# Redesigning a nanobody against a Halogeometricum protein

The target was the halobacterial output domain-containing protein from Halogeometricum.

Target sequence: MVTSANSSSVTADADEAISLAVVEAVSVAADTPVLELPPLYDAIDPDVLDELFAGRQAAERITFRYAGHLVTVHGDRTIEILDVDEAQTCRST

Starting nanobody, numbered sequentially along the chain: EVQLVESGGGLVKPGGSLRLSCAASGFTFRLYNMAWFRQAPGKEREFVSAIRYRGGTYYVDSVKGRFTISRDNAKNSLYLQMNSLRAEDTAVYYCAATVSKSLEESEFEYWGQGTLVTVSS

Modelled complex:
């Protein structure tokens, strides 16, 4: 498995739950199995996320922090993952 | 295009009341957590109150018992009823929206332009 350590982008298929696509994209970006990631529910309600992006463009873009990454979900179901571990480590000091 | 537009600010005497409104458009309002923040001149912006999409409410200690947050999903509107106003409540009040559970200021995606509340004799 090869992933970028800085950022990655993937577009979820129209009939794929966005919440699942986010967890999978972060799993790849973090090089961490899905079962070892923090629960997505701690960052955002997966049902809300899925409803917002259920093939309708109800929201243009949302951004939230999850598993040491900044996750952006676009209205076209494109998911961008940015690694922010350096920034969070500095803030926690 | 997402918009949050605050209204209802103004000049009021200490002990008076104001009701702020925030009209939302361009996103699915009923699924968002909503909040009011305020910024007094020369100070950092601070949390005032939030209401979750399922209705749970939160208040900073200095406004508990005096301010009431509410929402009307049919009208895509957020409200802040402010009673027993004090000079220290003078600030620009901002409406903000997030889907994040943390309710931290940095997690709010959408912001209004603000409405000024002045509490003065």
């Amino acid at each position: 498995m090869v992933t970028s350590a800085n950022s990655s982008s993937v577009t979820a298929d129209a009939d794929e739950a966005i919440s699942l696509a986010v967890v999978e994209a972060v799993s790849v970006a973090a090089d961490t199995p899905v079962l070892e990631l923090p629960p997505l529910y701690d960052a955002i309600d997966p049902d809300v996320l899925d409803e917002l992006f259920a093939g309708r463009q109800a929201a243009e873009r949302i951004t939230f922090r999850y598993a040491g990454h900044l996750v952006t979900v676009h209205g076209d179901r494109t998911i961008e993952i940015l690694d922010v571990d350096e920034a969070q480590t500095c803030r926690s000091t | 295009e997402v918009q949050l537009v605050e209204s209802g600010g103004g000049l009021v005497k200490p002990g008076g009341s104001l009701r702020l409104s925030c009209a939302a458009s361009g996103f699915t309002f009923r699924l968002y957590n909503m909040a009011w923040f305020r910024q007094a001149p020369g100070k950092e912006r601070e949390f005032v109150s939030a209401i979750r999409y399922r209705g749970g409410t939160y208040y900073v200690d200095s406004v508990k018992g005096r301010f009431t947050i509410s929402r009307d999903n049919a009208k895509n509107s957020l409200y802040l009823q402010m009673n027993s106003l004090r000079a220290e409540d003078t600030a620009v009040y901002y409406c903000a929206a997030t889907v994040s559970k943390s309710l931290e200021e940095s997690e709010f995606e959408y912001w209004g332009q603000g409405t000024l509340v002045t509490v003065s004799s």

All structures and outcomes here were computed rather than measured, so read every effect on binding as a prediction.

## Step 1: Y32W

For the Y32W variant, the predicted strength of binding grew. In the binder's CDR1 loop, tyrosine had rested against target L52, whereas tryptophan lay against target E60 and I62. Binder T28 took up contact with L52, and binder E109 gained a hydrogen bond to the backbone of target T63. The larger ring probably reached the strand carrying I62 more easily and helped seat the loops. This variant became the incumbent, the design to build on and beat.

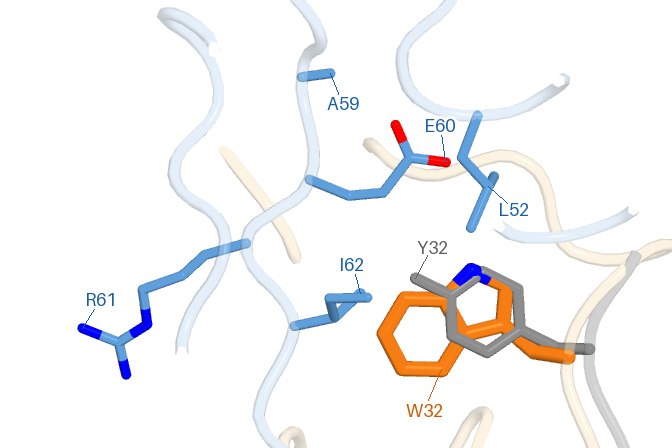
Y32W is shown with target L52, E60 and I62, with the old side chain gray, the new one orange and target residues blue. In every panel, a dashed line is a polar contact in that particular model; the discussion ignores those that don't recur across predictions.

## Step 2: F27Y+V99F

In a word, the prediction for F27Y+V99F was worse, and by a wide margin. Binder F27 had touched target E60, while V99 in CDR3 had nestled against target I44 and I62. The variant could not be placed reliably on the target. Phenylalanine may have been too bulky for the space between the isoleucines, but this step alone could not separate the two replacements. Neither was kept.

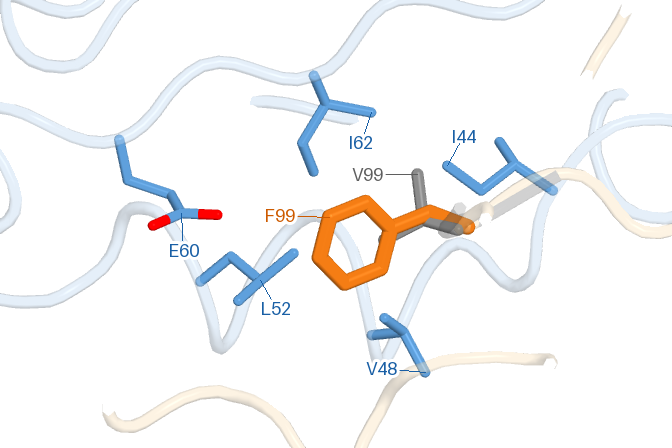
V99F is shown with target I44, V48, L52, E60 and I62.

## Step 3: K101R

In the K101R variant, predicted recognition of the target was about equal to the incumbent's. Like lysine, arginine at this CDR3 position lay along target Y41 and I44, hydrogen-bonded to the Y41 backbone and paired its own backbone with that of target A43. Side-chain contact with target A43 and D45 fell away, as did the bond from binder E109 to the target T63 backbone. The two long, positive side chains seemed to do much the same job, and lysine stayed.

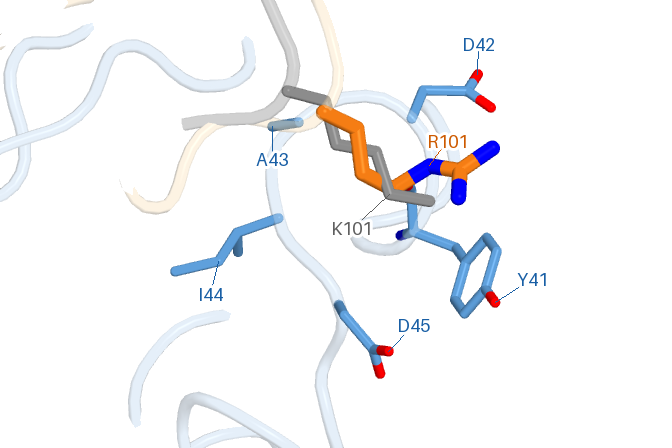
K101R is shown beside target Y41 through D45.

## Step 4: F27Y

F27Y was predicted to leave the binder holding the target less tightly. Phenylalanine in CDR1 had leaned on target E60, but tyrosine found no lasting contact, perhaps because its added hydroxyl did not fit there. The loss was milder than with F27Y+V99F, suggesting that V99F had done further harm in that pair. The incumbent kept F27.

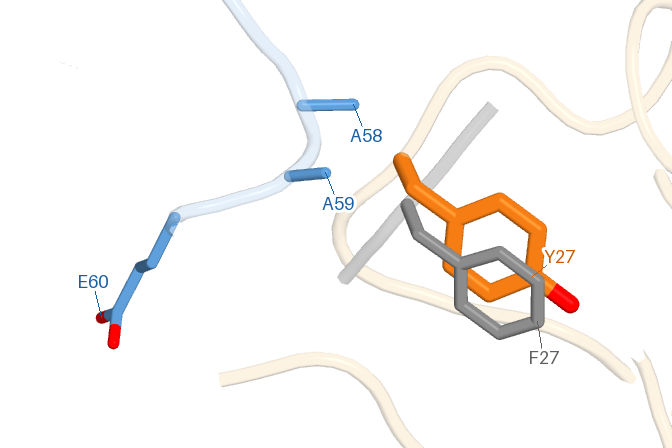
F27Y is shown near target A58, A59 and E60.

## Step 5: Y53K+R54I

The binder bearing Y53K+R54I was predicted to engage the target far less tightly than the incumbent did. Both CDR2 residues had held target D45, Y53 through a hydrogen bond and R54 through a salt bridge, and the Y53 ring had also covered target V48. No dependable bound arrangement emerged for the variant. Isoleucine cannot form a salt bridge, and a lysine next door apparently did not compensate, though the cost of each replacement remained unknown. The pair was dropped.

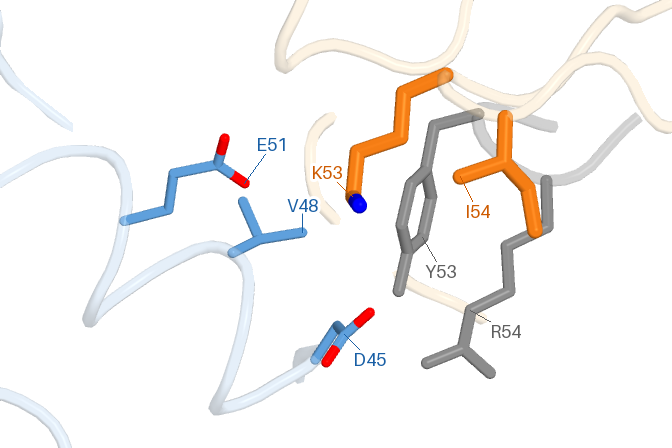
Y53K+R54I is shown with target D45, V48 and E51.

## Step 6: S100D

With S100D in place, the binder underperformed the incumbent in predicted binding. Serine in CDR3 had only grazed target A43, while aspartate met target F64 and hydrogen-bonded to the backbone of target R65. These added contacts did not explain the loss. One possibility is that drawing a charged group out of water cost more than the new bond repaid. Serine was retained.

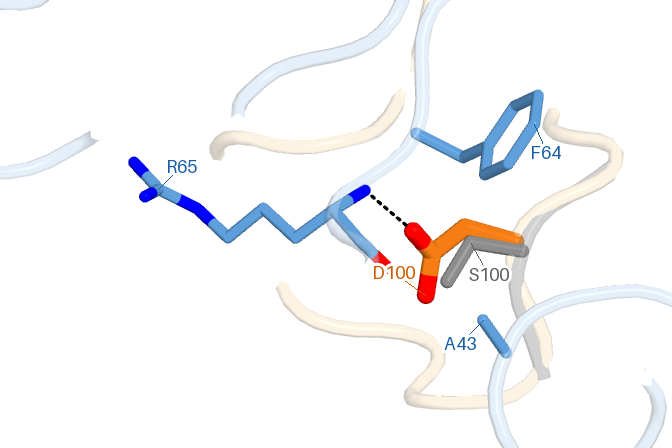
S100D is shown with target A43, F64 and R65.

## Step 7: R30K+Y53N

For the R30K+Y53N variant, the computed strength of binding shrank. Binder R30 had formed a salt bridge with target E51, which lysine scarcely reached despite carrying the same charge. Asparagine at binder position 53 lost the hydrogen bond to target D45 and only brushed target V48. Binder T28 also came away from target L52. Both new side chains may have been too short, although either could have dominated the result. The incumbent stood.

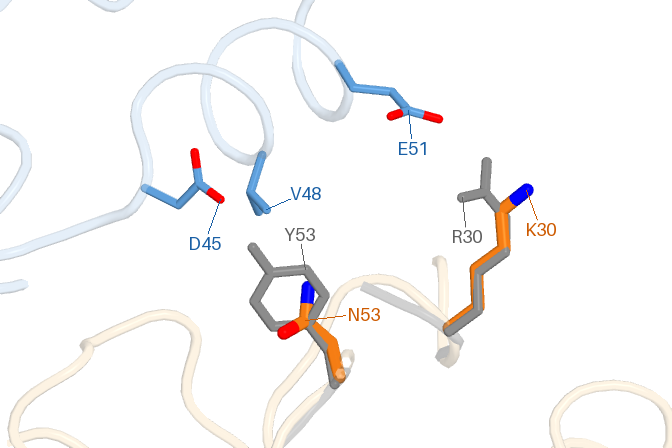
R30K+Y53N is shown with target D45, V48 and E51.

## Step 8: K101E

Summed up in a word, the prediction for K101E was worse. Glutamate preserved the backbone pairing with target A43, but it lost the hydrogen bond to the target Y41 backbone and brought a negative charge close to target D45. Binder E109 also lost its bond to the target T63 backbone. Since that had happened with K101R at no evident cost, charge repulsion and the loss of Y41 were the likelier causes. Lysine remained.

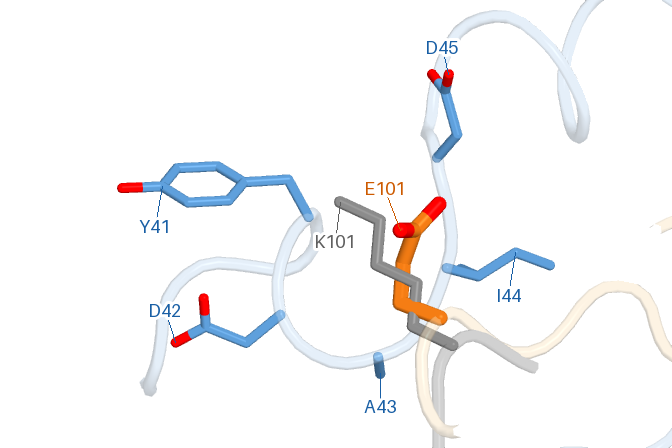
K101E is shown beside target Y41 through D45.

## Step 9: E107K

In the E107K variant, predicted recognition of the target was far poorer than in the incumbent. Glutamate in CDR3 had lain against the positively charged target R65. Lysine would be expected to repel that arginine, but the variant had no trustworthy placement in which to check this. It was discarded.

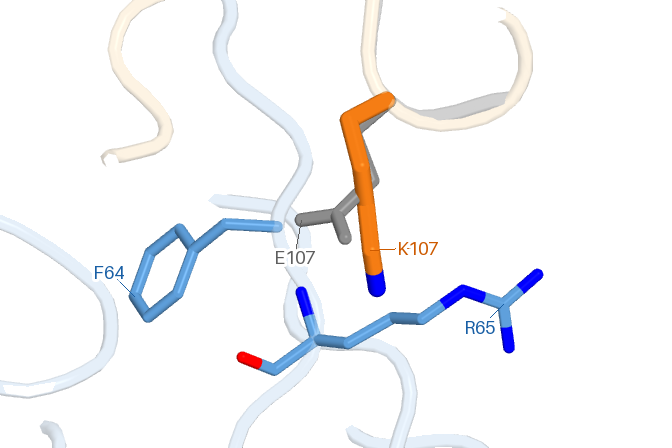
E107K, laid onto the earlier design's pose, is shown with target F64 and R65.

## Step 10: E109Q

E109Q was predicted to leave the binder holding the target more tightly. Glutamine at this CDR3 position kept the contact with target I62 and the hydrogen bond to the target T63 backbone. It gave up a salt bridge with target R61 and a bond to the T63 side chain, and bonded to the R61 backbone instead. Binder W32 also ceased to rest against target E60.

Unlike a carboxylate, an amide can both donate and accept hydrogen bonds, which may have suited this stretch of backbone well enough to outweigh the salt bridge. The variant became the incumbent.

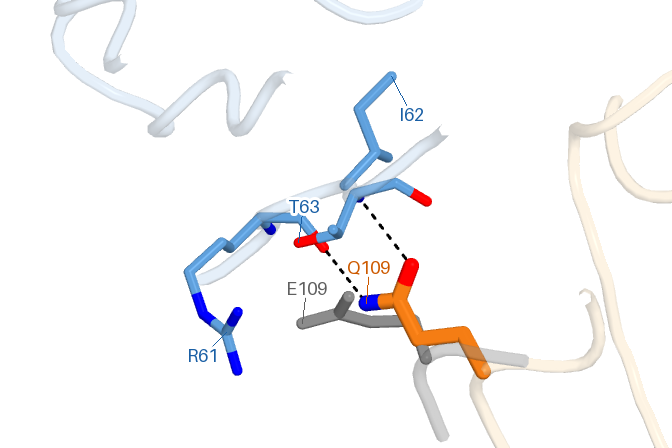
E109Q is shown with target R61, I62 and T63.

## Step 11: L31H

The binder bearing L31H was modelled as engaging the target less tightly than the incumbent did. Leucine in CDR1 had sat against E51 and L52 on a target helix. Histidine touched target V48 and L52 and hydrogen-bonded to E51, while binder R30 lost its salt bridge to that same glutamate. The polar ring may have competed with its neighbor and matched the greasy helix surface less well. Leucine stayed.

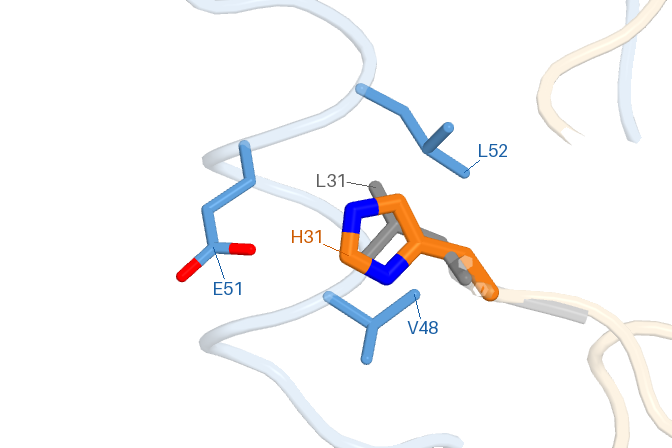
L31H is shown with target V48, E51 and L52.

## Step 12: K101R+S106Y

With K101R+S106Y in place, the binder outperformed the incumbent in predicted binding. By this stage binder K101 had no hydrogen bond to target Y41, whereas arginine bonded to both its backbone and its side chain. Further along CDR3, S106 had lacked a stable partner, and tyrosine settled against target R65, whose flat, charged group suits an aromatic ring.

The earlier neutral result for K101R hinted that tyrosine mattered, but that comparison predated E109Q, so the credit could not be cleanly divided. Both replacements were carried forward.

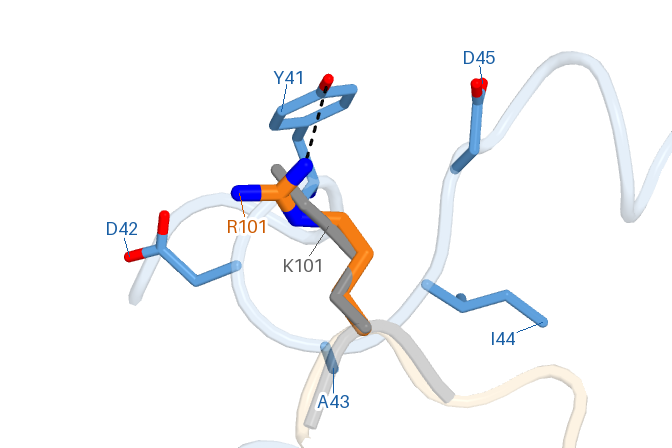
K101R is shown with target Y41, D42, A43, I44 and D45.

## Step 13: W32Y

For the W32Y variant, the predicted strength of binding shrank. Binder W32 now hydrogen-bonded to target E60 and pressed against target I62, while the restored tyrosine only skimmed these residues and target L52. This agreed with the first step and suggested that the site favored tryptophan's broad ring, whose NH group can also serve an acidic partner. Tryptophan was kept.

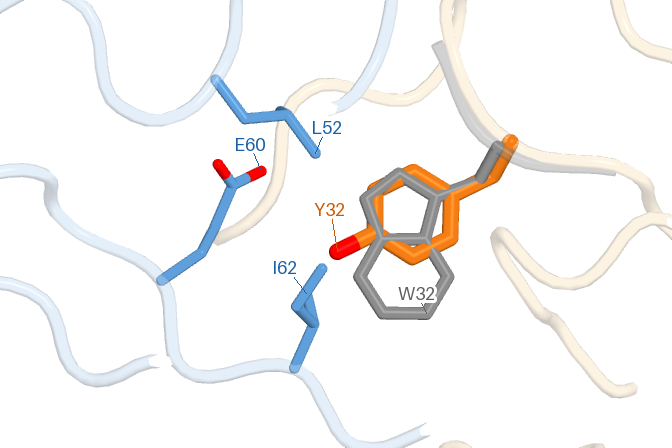
W32Y is shown with target L52, E60 and I62.

## Step 14: R101T+E107W

The one-word prediction for R101T+E107W was worse. Threonine made hydrogen bonds to the backbone of target Y41 and I44 but lacked arginine's close fit along them. Tryptophan spread over target F64, R65 and L70, where glutamate had touched only R65. Meanwhile, binder Y106 left target R65, binder Q109 left target I62, and binder Y110 lost its bond to the target R61 backbone. Together, the replacements seemed to unsettle CDR3, and neither was adopted.

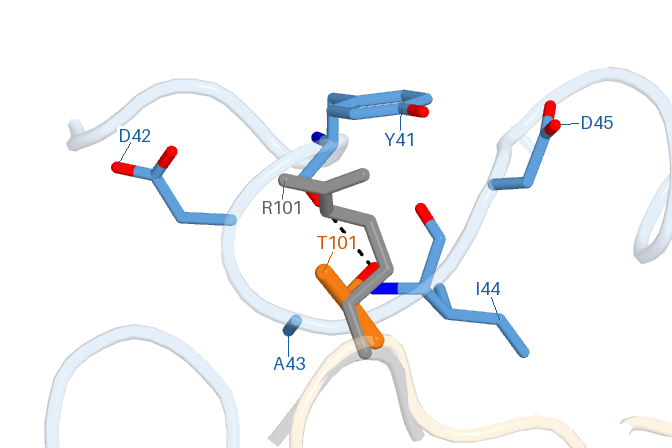
R101T is shown beside target Y41 through D45.

## Step 15: Y58H

In the Y58H variant, computed recognition of the target was roughly equal to the incumbent's. Neither side chain at this CDR2 position made sustained contact with the target, which probably explained the indifference. Tyrosine stayed.

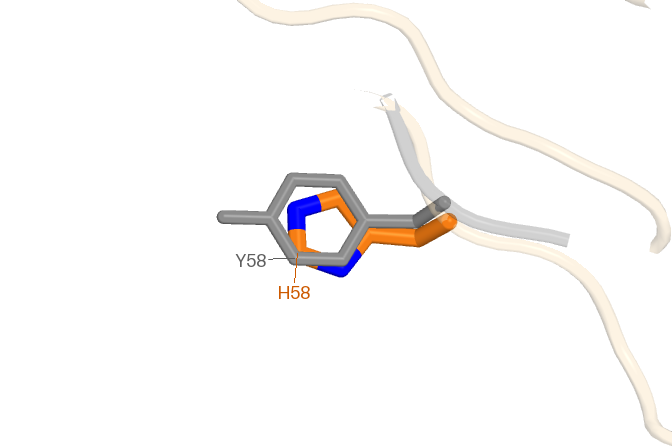
Y58H is shown with no target residue close enough to be drawn.

## Step 16: Y110N

Y110N was predicted to leave the binder gripping the target more tightly. Tyrosine in CDR3 had hydrogen-bonded to the backbone of target R61, and asparagine made no persistent contact at all. The contacts therefore did not explain the gain. The replacement was kept.

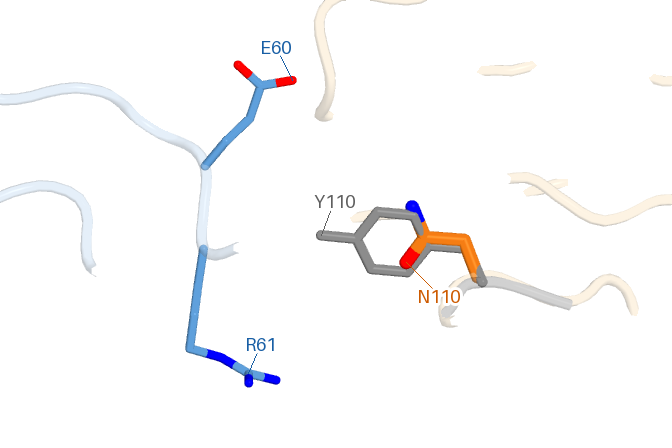
Y110N is shown near target E60 and R61.

## The final design

The best design carried Y32W+K101R+S106Y+E109Q+Y110N. Its predicted binding was far better than the starting nanobody's, and its interface was modelled with confidence.

Final sequence: EVQLVESGGGLVKPGGSLRLSCAASGFTFRLWNMAWFRQAPGKEREFVSAIRYRGGTYYVDSVKGRFTISRDNAKNSLYLQMNSLRAEDTAVYYCAATVSRSLEEYEFQNWGQGTLVTVSS

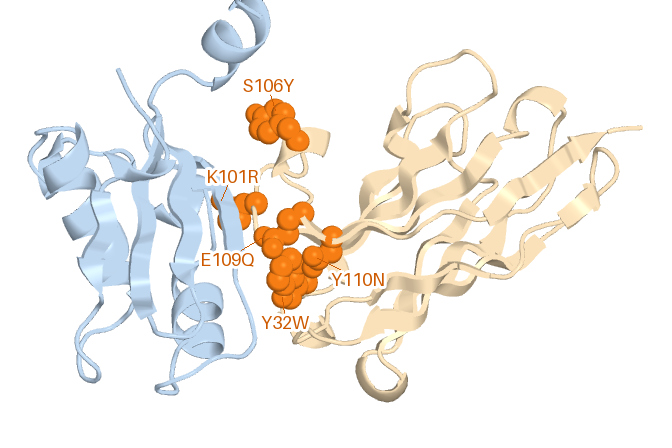
The final complex is shown with the target pale blue, the binder pale orange and the side chains that differ from the start as orange spheres.

## What this target wants from a binder

Around target D45, V48, E51 and L52, the predictions favored arginines at binder positions 30 and 54 for salt bridges, with L31 and Y53 covering the hydrophobic helix surface. The evidence for positions 30, 53 and 54 came only from paired replacements. Beside target Y41 through D45, binder position 101 did best with a long, positive side chain.

Around target E60 through T63, the predictions favored phenylalanine at binder position 27, tryptophan at 32 and a backbone-bonding glutamine at 109, with compact V99 against target I44 and I62. Target R65 was best served by an aromatic ring at binder position 106 and glutamate at 107. Small, neutral serine suited binder position 100, and asparagine was preferred at 110 for reasons that stayed unclear.

The predictions disfavored negative charge at binder positions 100 and 101, tyrosine at 27 and histidine at 31. They argued most strongly against a positive charge at 107, the joint loss of Y53 and R54, and a bulky ring at 99 combined with F27Y.